The starting design was a 126-residue nanobody that found no well-defined position on its target, a pectinesterase inhibitor domain-containing protein from melon (Cucumis melo). The target sequence may represent just one domain of that protein. All structures and binding effects described here were computed, and none was checked by experiment.

Target: TTDLKGLAIYTLNLAHTNARKSLTLANSLAKSTTNPQLKQCYSSCAESYDEAVGDTENAQKDLALGDFNAVNIVTSGAMTEIDDCHDKFT

Starting nanobody: EVQLLESGGGLVQAGDSLRLSCAASGRRFSRRSMGWFRQAPGKEREFVAAILGIGGSTYYADSVKGRFTISRDNAKNTVYLQMNSLKPEDTAIYYCAAGGAYNTYHPNLADRYGYWGQGTQVTVSS

This is the structural model for those sequences.
Amino acid sequence: TTDLKGLAIYTLNLAHTNARKSLTLANSLAKSTTNPQLKQCYSSCAESYDEAVGDTENAQKDLALGDFNAVNIVTSGAMTEIDDCHDKFT
Amino acid sequence: EVQLLESGGGLVQAGDSLRLSCAASGRRFSRRSMGWFRQAPGKEREFVAAILGIGGSTYYADSVKGRFTISRDNAKNTVYLQMNSLKPEDTAIYYCAAGGAYNTYHPNLADRYGYWGQGTQVTVSS
Repeated sequence: TTDLKGLAIYTLNLAHTNARKSLTLANSLAKSTTNPQLKQCYSSCAESYDEAVGDTENAQKDLALGDFNAVNIVTSGAMTEIDDCHDKFT
Repeated sequence: EVQLLESGGGLVQAGDSLRLSCAASGRRFSRRSMGWFRQAPGKEREFVAAILGIGGSTYYADSVKGRFTISRDNAKNTVYLQMNSLKPEDTAIYYCAAGGAYNTYHPNLADRYGYWGQGTQVTVSS
């Protein structure tokens, strides 16, 4: 419905903004960290967040087309990328 | 960050074959959907072919189905476009593009690709 589409638009905008902030932070940490192993972890996370940024952008475009199945799958993929980064530190 | 470098373009005659290569840098190449697009002078960029990272499904523009084949070699971080039975209408700059793992539903749309190469010229004379 229109209400659900509006909520999805808001939620995807927020997810995209947060992914971009996390990407910026991961890149900054990768540059400033001198420990080689930790530097590699931050760099790997930056790639995960870069993919999540792209996924949320694709989801926004799919939502504008009304392709809700695509939105669900692409959003799940973005969450998987974020989980992959988190797992590297646990 | 991904950098893409196309090669293999050139001048050929109608009916000839060419194989384009696109060397990719960066991590997670095997997860990325890869695409080929082309742009003839005075025309808009158009979709040619895509190969998805997850599942490996391939997609082709109607104008090239049966003549072009997209493939990838994940060990070499390289995507290929085999172009057979070339026609003068195939003359264009060919661009390699890279997207994310989940570019599955609209791989023909250029806005789904965040990284682009500089292009390689293919010219097919009659």

Residues are numbered sequentially along each chain, rather than by an antibody scheme. Mutations always refer to the binder.

## Round 1: Gly100Arg+Tyr105Ala

In the Gly100Arg+Tyr105Ala variant, predicted recognition of the target was improved over the starting design. The nanobody now had a defined pose. In CDR3, Arg100 formed salt bridges with target Asp50 and Glu57 and lay against Val53 and Gly54, despite the nearby positive charge of target Arg20. Ala105 only grazed target Ala70. Added charge pairing and reduced bulk could both have helped, and this variant became the current lead.

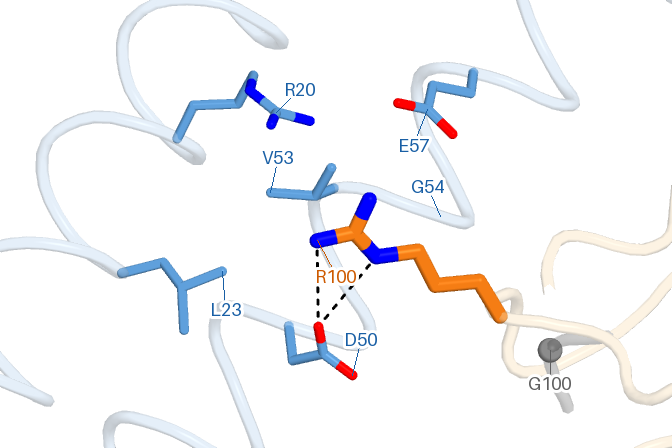
Gly100Arg near target Asp50, Val53, Gly54 and Glu57, with the old binder laid onto the new pose (old side chain gray, new orange, target residues blue). Only one of the repeated predictions is pictured each time, with dashes for its possible hydrogen bonds; only those that persist from model to model count as bonds in the text.

## Round 2: Tyr102Pro

Modeling placed Tyr102Pro above the current lead. Both side chains rested against target Glu51. In CDR1, binder Arg28 and Arg31 gained packing with that glutamate, although Arg28 lost its salt bridge to target Glu81. The compact proline may have stiffened CDR3 or made room for the arginines. It was kept.

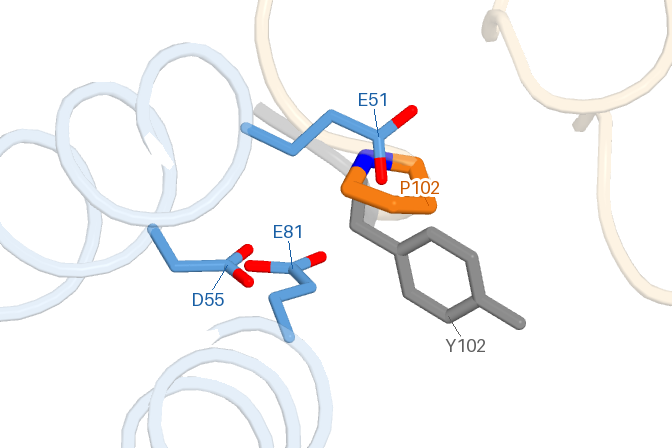
Tyr102Pro beside target Glu51, Asp55 and Glu81.

## Round 3: Arg112Leu

The Arg112Leu variant was expected to bind more weakly than the current lead. Leucine preserved the packing of this CDR3 position against target Asn58 and Lys61, but could not replace its salt bridge to Asp62. Binder His106 also switched its hydrogen bond from target Asp67 to Asp62. New polar contacts from binder Arg32 and Asn103 apparently did not compensate, so Arg112 stayed.

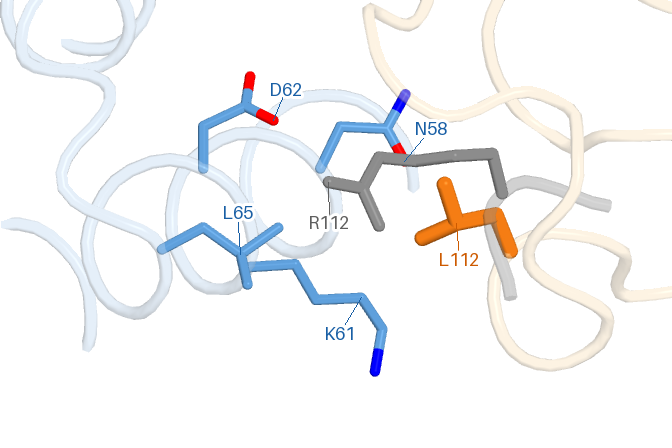
Arg112Leu among target Asn58, Lys61, Asp62 and Leu65.

## Round 4: Asn103Tyr

Once Asn103Tyr was made, the modeled interaction with the target was strengthened. Asparagine had merely brushed target Asn58. Tyrosine formed a backbone hydrogen bond to it and packed against target Ile73 and Val74. Covering this hydrophobic patch with an aromatic side chain probably outweighed the loss of packing between binder Arg112 and target Asn58. Tyr103 was carried forward.

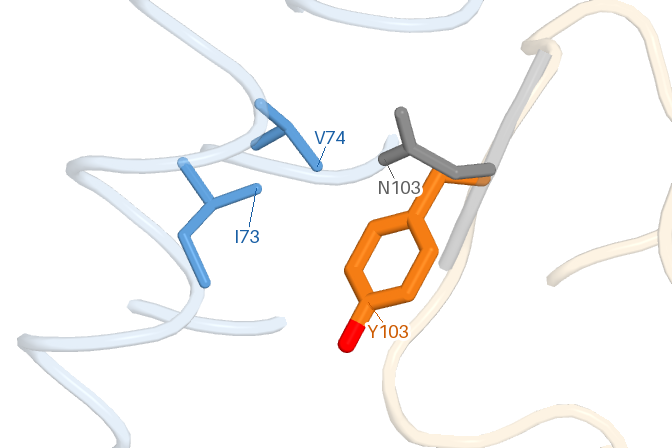
Asn103Tyr beside target Ile73 and Val74.

## Round 5: Arg31Tyr+Tyr115Arg

With Arg31Tyr+Tyr115Arg, the predicted hold on the target loosened sharply. Arg31 had packed and formed a salt bridge with target Glu51, which the neutral tyrosine scarcely reached. In CDR3, Tyr115 had lightly touched target Asp50, while Arg115 found no stable partner. The broken ion pair was a plausible cause, though the two effects could not be separated. Neither mutation was kept.

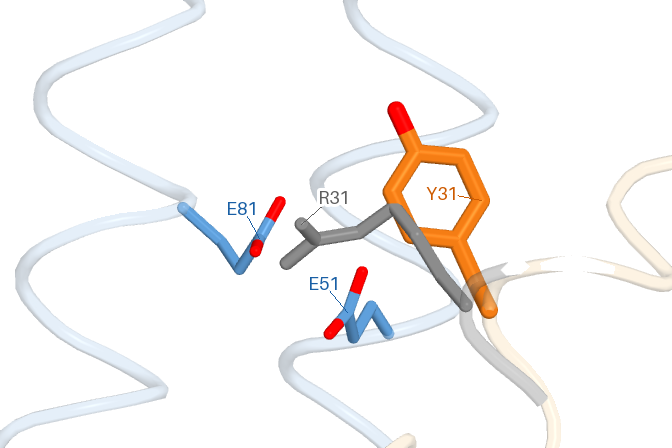
Arg31Tyr near target Glu51 and Glu81.

## Round 6: Leu109Ala

In the Leu109Ala variant, computed recognition was about equal to that of the current lead. A marginal contact between this CDR3 leucine and target Leu65 disappeared, and binder Arg112 regained packing against target Asn58. The leucine side chain thus seemed to contribute little. With no clear gain, the lead was unchanged.

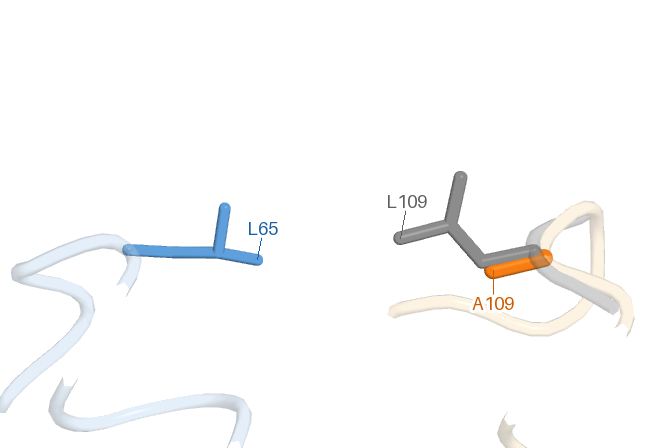
Leu109Ala near target Leu65.

## Round 7: Asp111Ser

The prediction for Asp111Ser fell below the current lead. Serine retained this CDR3 position's backbone hydrogen bond and packing with target Lys61, while binder Arg100 lost its salt bridge to target Glu57. The local contacts did not explain the decline, although aspartate's charge may have suited the neighboring lysine or supported the loop. Asp111 remained.

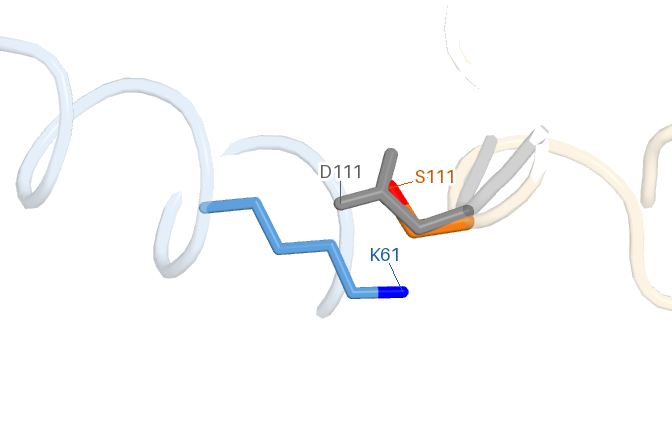
Asp111Ser beside target Lys61.

## Round 8: Arg28Lys+Arg112Tyr

Weaker binding than the current lead was predicted for Arg28Lys+Arg112Tyr. Arg28 had formed salt bridges with target Glu47 and Glu51, and hydrogen bonds with Ser48 and the Ser44 backbone. Lysine kept the packing against Glu47 but paired only with Glu81, perhaps because it lacks arginine's broad, multi-donor guanidinium group. Tyr112 packed against target Asn58, Lys61 and Asp62, replacing the Asp62 salt bridge with hydrogen bonds. Either exchange could have been costly, and both were discarded.

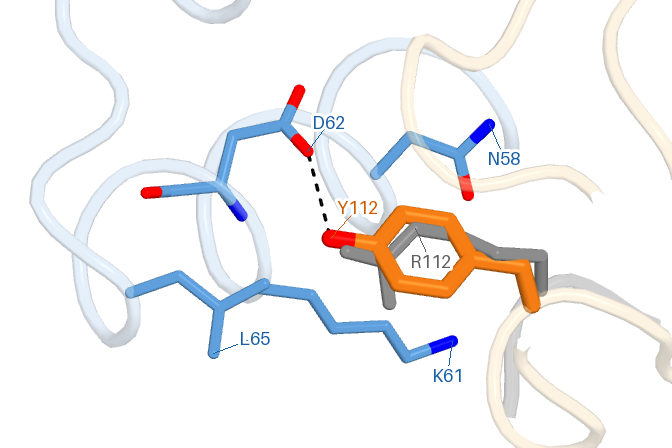
Arg112Tyr among target Asn58, Lys61, Asp62 and Leu65.

## Round 9: Ala105Thr

Once Ala105Thr was introduced, the computed interaction was undermined. Alanine had sat at the edge of contact with target Asp67 and Ala70. Threonine packed against Ala70 and hydrogen-bonded to target Asp62, and binder Pro102 reached target Glu81. However, binder Tyr103 lost its backbone hydrogen bond to target Asn58, suggesting that the branched side chain had shifted the loop. Ala105 was retained.

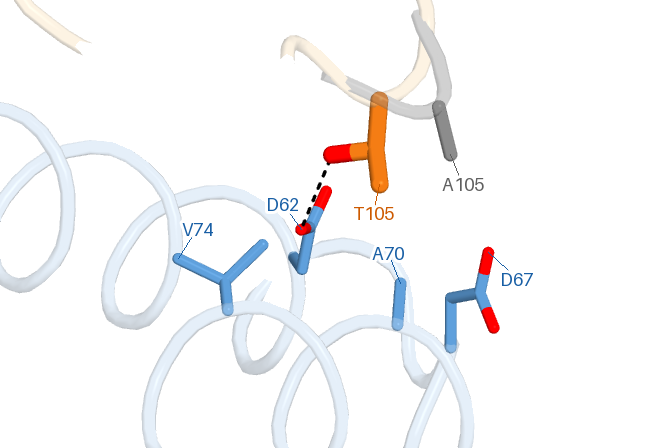
Ala105Thr among target Asp62, Asp67, Ala70 and Val74.

## Round 10: Pro102Tyr+Ala105Leu

With Pro102Tyr+Ala105Leu, the modeled grip on the target loosened greatly. Tyr102 still lay against target Glu51 and added a backbone hydrogen bond to Asp55, while Leu105 made fuller contact with target Asp67 and Ala70. Binder Arg28 and Tyr115 also gained polar contacts. These gains did not account for the result, but it agreed with the earlier preference for proline at 102 and a small residue at 105. The pair was rejected.

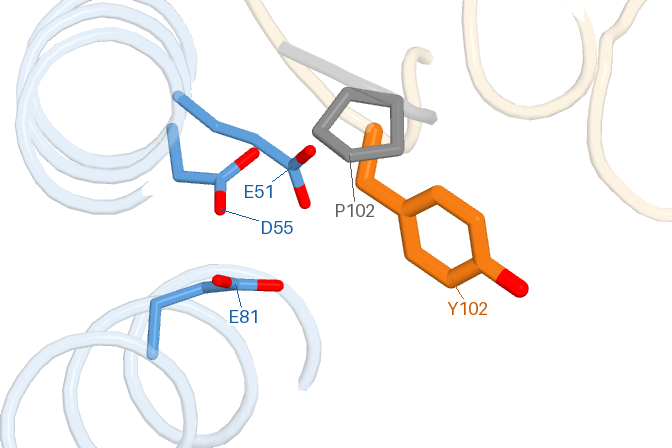
Pro102Tyr beside target Glu51, Asp55 and Glu81.

## Round 11: Ile54Ser+Gly114Ser

In the Ile54Ser+Gly114Ser variant, predicted recognition surpassed that of the current lead. Position 54, in CDR2, had no lasting target contact before or after, and Ser114, in CDR3, gained only a glancing one with target Glu57. Binder Arg28 recovered its salt bridge to target Glu81, while Arg100 lost the one to Glu57, and Arg31 and Ala101 lost some packing. The contacts offered no clear explanation, so the benefit may have been indirect. Both serines entered the lead.

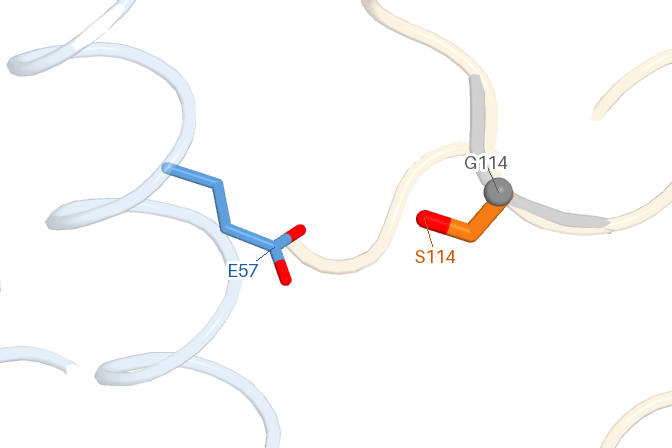
Gly114Ser near target Glu57.

## Round 12: Arg31Ile

Modeling put Arg31Ile far below the current lead. Arginine had bridged target Glu51 and Glu81, whereas isoleucine made only slight contact with Glu51. Binder Arg28 also lost its salt bridge to target Glu47. This single mutation supported the inference from round 5 that the acidic pair called for a long, positive side chain. Arg31 stayed.

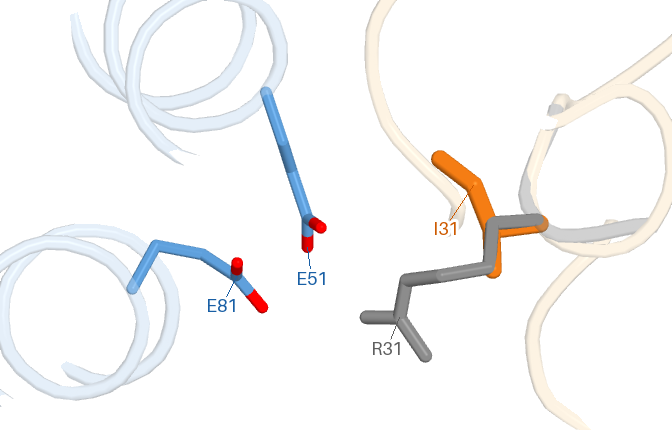
Arg31Ile near target Glu51 and Glu81.

## Round 13: Tyr103Phe+Asp111Asn

The Tyr103Phe+Asp111Asn variant was expected to bind much more weakly than the current lead. Phe103 lost tyrosine's packing against target Ile73 and Val74 and only skimmed Asn58. Asn111 kept aspartate's contacts with target Lys61 but lacked its charge. Binder Ala101 and Tyr115 gained contacts, apparently without making up the difference. The decline could not be assigned to the missing hydroxyl or the missing charge alone, and neither change was adopted.

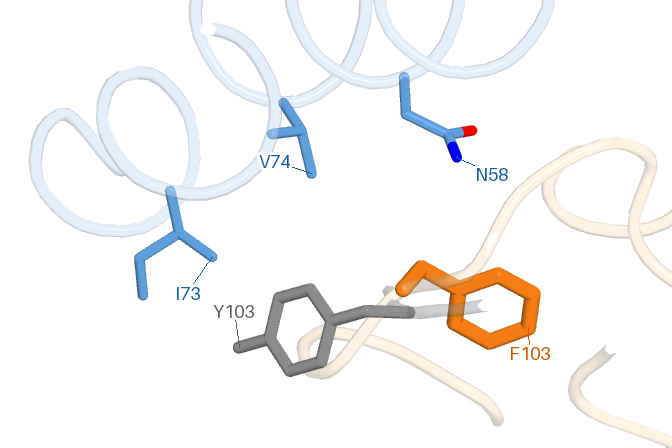
Tyr103Phe near target Asn58, Ile73 and Val74.

## Round 14: Pro102Tyr+Asp111Glu

Once Pro102Tyr+Asp111Glu was made, the predicted interaction was severely undermined. Position 102 moved from target Glu51 to Thr80 and Glu81. Glu111 preserved the negative charge but lost the backbone hydrogen bond and most of the packing with target Lys61. Binder Arg28 also lost its ion pair with target Glu47. Either larger side chain might have displaced the binder, and the lead stood.

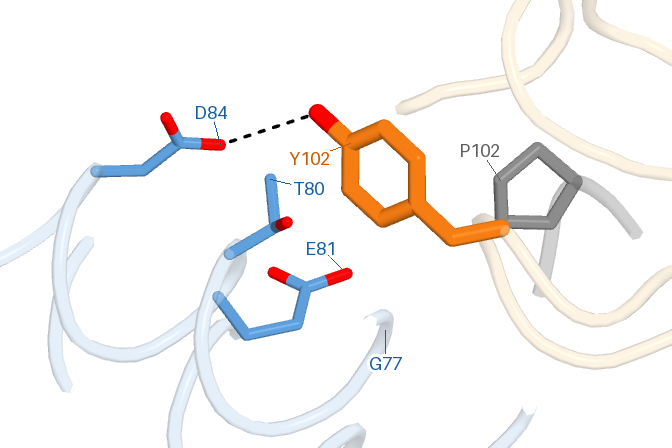
Pro102Tyr near target Thr80 and Glu81, with the old binder laid onto the new pose.

## Round 15: Arg100Leu+His106Arg

With Arg100Leu+His106Arg, the computed hold on the target slackened markedly. Leu100 avoided the like charge of target Arg20 and still touched Gly54, but gave up the Asp50 salt bridge and Val53 packing. In CDR3, Arg106 stayed against target Leu65 without histidine's hydrogen bond to Asp67. Binder Ala101 gained packing with target Asp55, but each mutated site had lost a polar anchor, which probably mattered more. Both mutations were dropped.

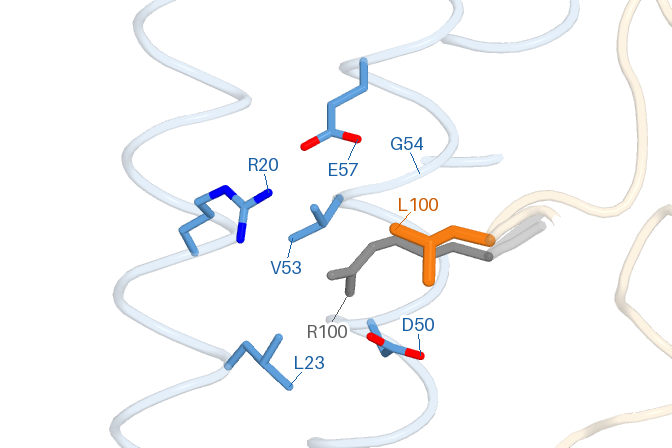
Arg100Leu near target Arg20, Asp50, Val53 and Gly54.

## Round 16: Leu109Pro

In the Leu109Pro variant, predicted recognition was far poorer than in the current lead. Leucine had made only a faint contact with target Leu65, yet with proline the nanobody no longer had a reliable pose. Since alanine had been tolerated here, proline's restricted backbone and missing amide hydrogen probably disrupted CDR3. Leu109 remained.

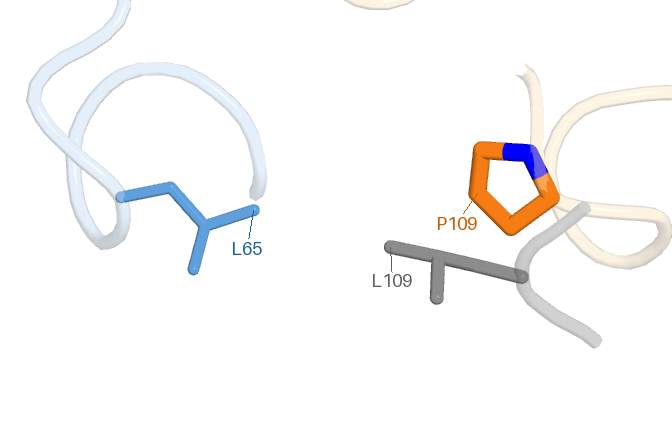
Leu109Pro near target Leu65.

## Round 17: His106Lys

The prediction for His106Lys lay far below the current lead. Lysine kept the packing with target Leu65 and replaced histidine's hydrogen bond to Asp67 with salt bridges to Asp62 and Asp67. Meanwhile, binder Arg32 in CDR1 lost its salt bridge to target Asp50. The local gains did not explain the outcome, but histidine's compact ring may have fitted better than a long, flexible cation, consistent with round 15. His106 was kept.

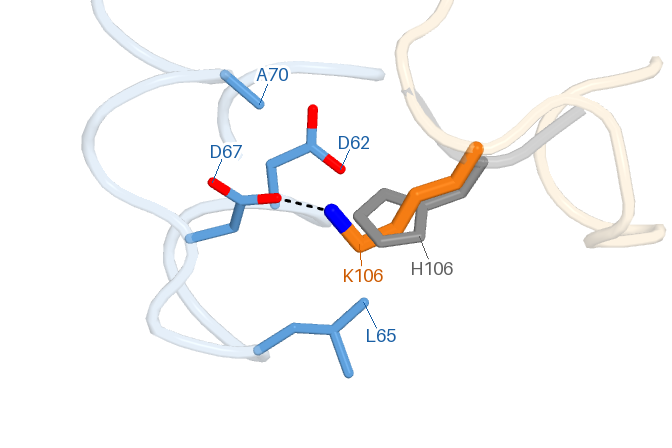
His106Lys among target Asp62, Leu65, Asp67 and Ala70.

## Round 18: Arg27Ser+Arg112Glu

Much weaker binding than the current lead was predicted for Arg27Ser+Arg112Glu. In CDR1, Ser27 reduced a salt bridge with target Glu47 to a hydrogen bond, and binder Arg28 lost its bridge to the same residue. Glu112 lost the salt bridge to target Asp62 and hardly reached Asn58 or Lys61. Binder Glu1 also came close to target Asp50, a like charge. Binder Arg100 and Tyr103 gained contacts, but poorer charge matching probably dominated, and the pair was rejected.

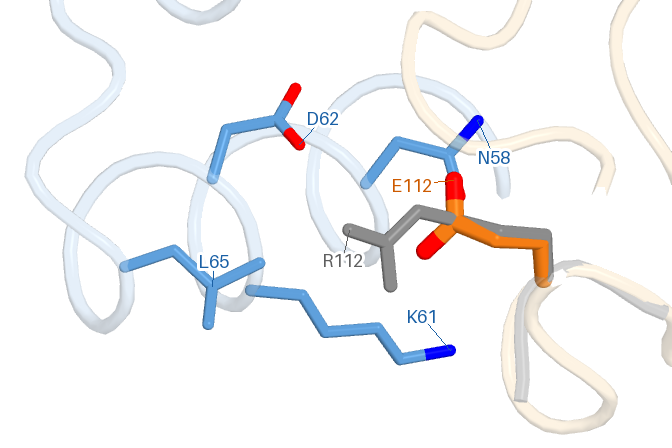
Arg112Glu among target Asn58, Lys61, Asp62 and Leu65.

## The resulting design

The best design was the lead from round 11, carrying Ile54Ser+Gly100Arg+Tyr102Pro+Asn103Tyr+Tyr105Ala+Gly114Ser. It had a confidently modeled interface and was predicted to bind far better than the starting nanobody.

Final nanobody: EVQLLESGGGLVQAGDSLRLSCAASGRRFSRRSMGWFRQAPGKEREFVAAILGSGGSTYYADSVKGRFTISRDNAKNTVYLQMNSLKPEDTAIYYCAAGRAPYTAHPNLADRYSYWGQGTQVTVSS

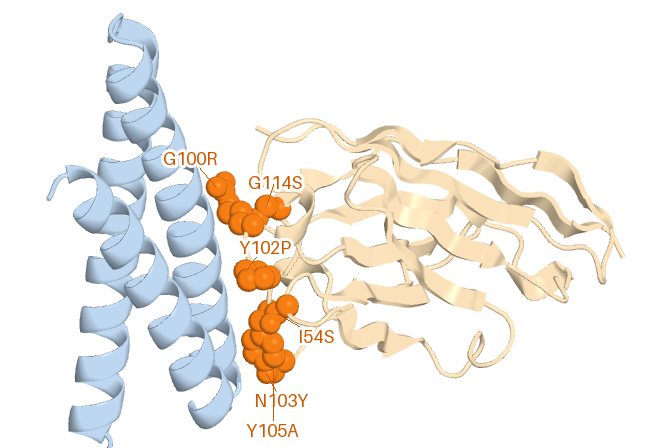
The whole final complex, with the target pale blue, the binder pale orange and side chains that differ from the start as orange spheres.

## What the target wants from a binder

The predictions favored arginines facing the target's acidic helical surface. In CDR1, Arg27 paired with target Glu47, Arg28 with Glu47, Glu51 and Glu81, Arg31 with Glu51 and Glu81, and Arg32 with Asp50. In CDR3, Arg100 paired with target Asp50 and Arg112 with Asp62. Single mutations supported Arg31 and Arg112 most directly.

Elsewhere in CDR3, the models preferred proline at 102 against target Glu51, tyrosine at 103 over Ile73 and Val74, and a small alanine at 105. They also favored histidine at 106 against target Leu65 and Asp67, and aspartate at 111 beside Lys61.

The predictions argued against removing the interface arginines, enlarging positions 102 or 105, placing a long cation at 106, replacing Asp111 or putting proline at 109. Extra contacts and extra positive charge were not enough in themselves, and appeared useful only where the side chain also suited the shape of the loop and the target surface.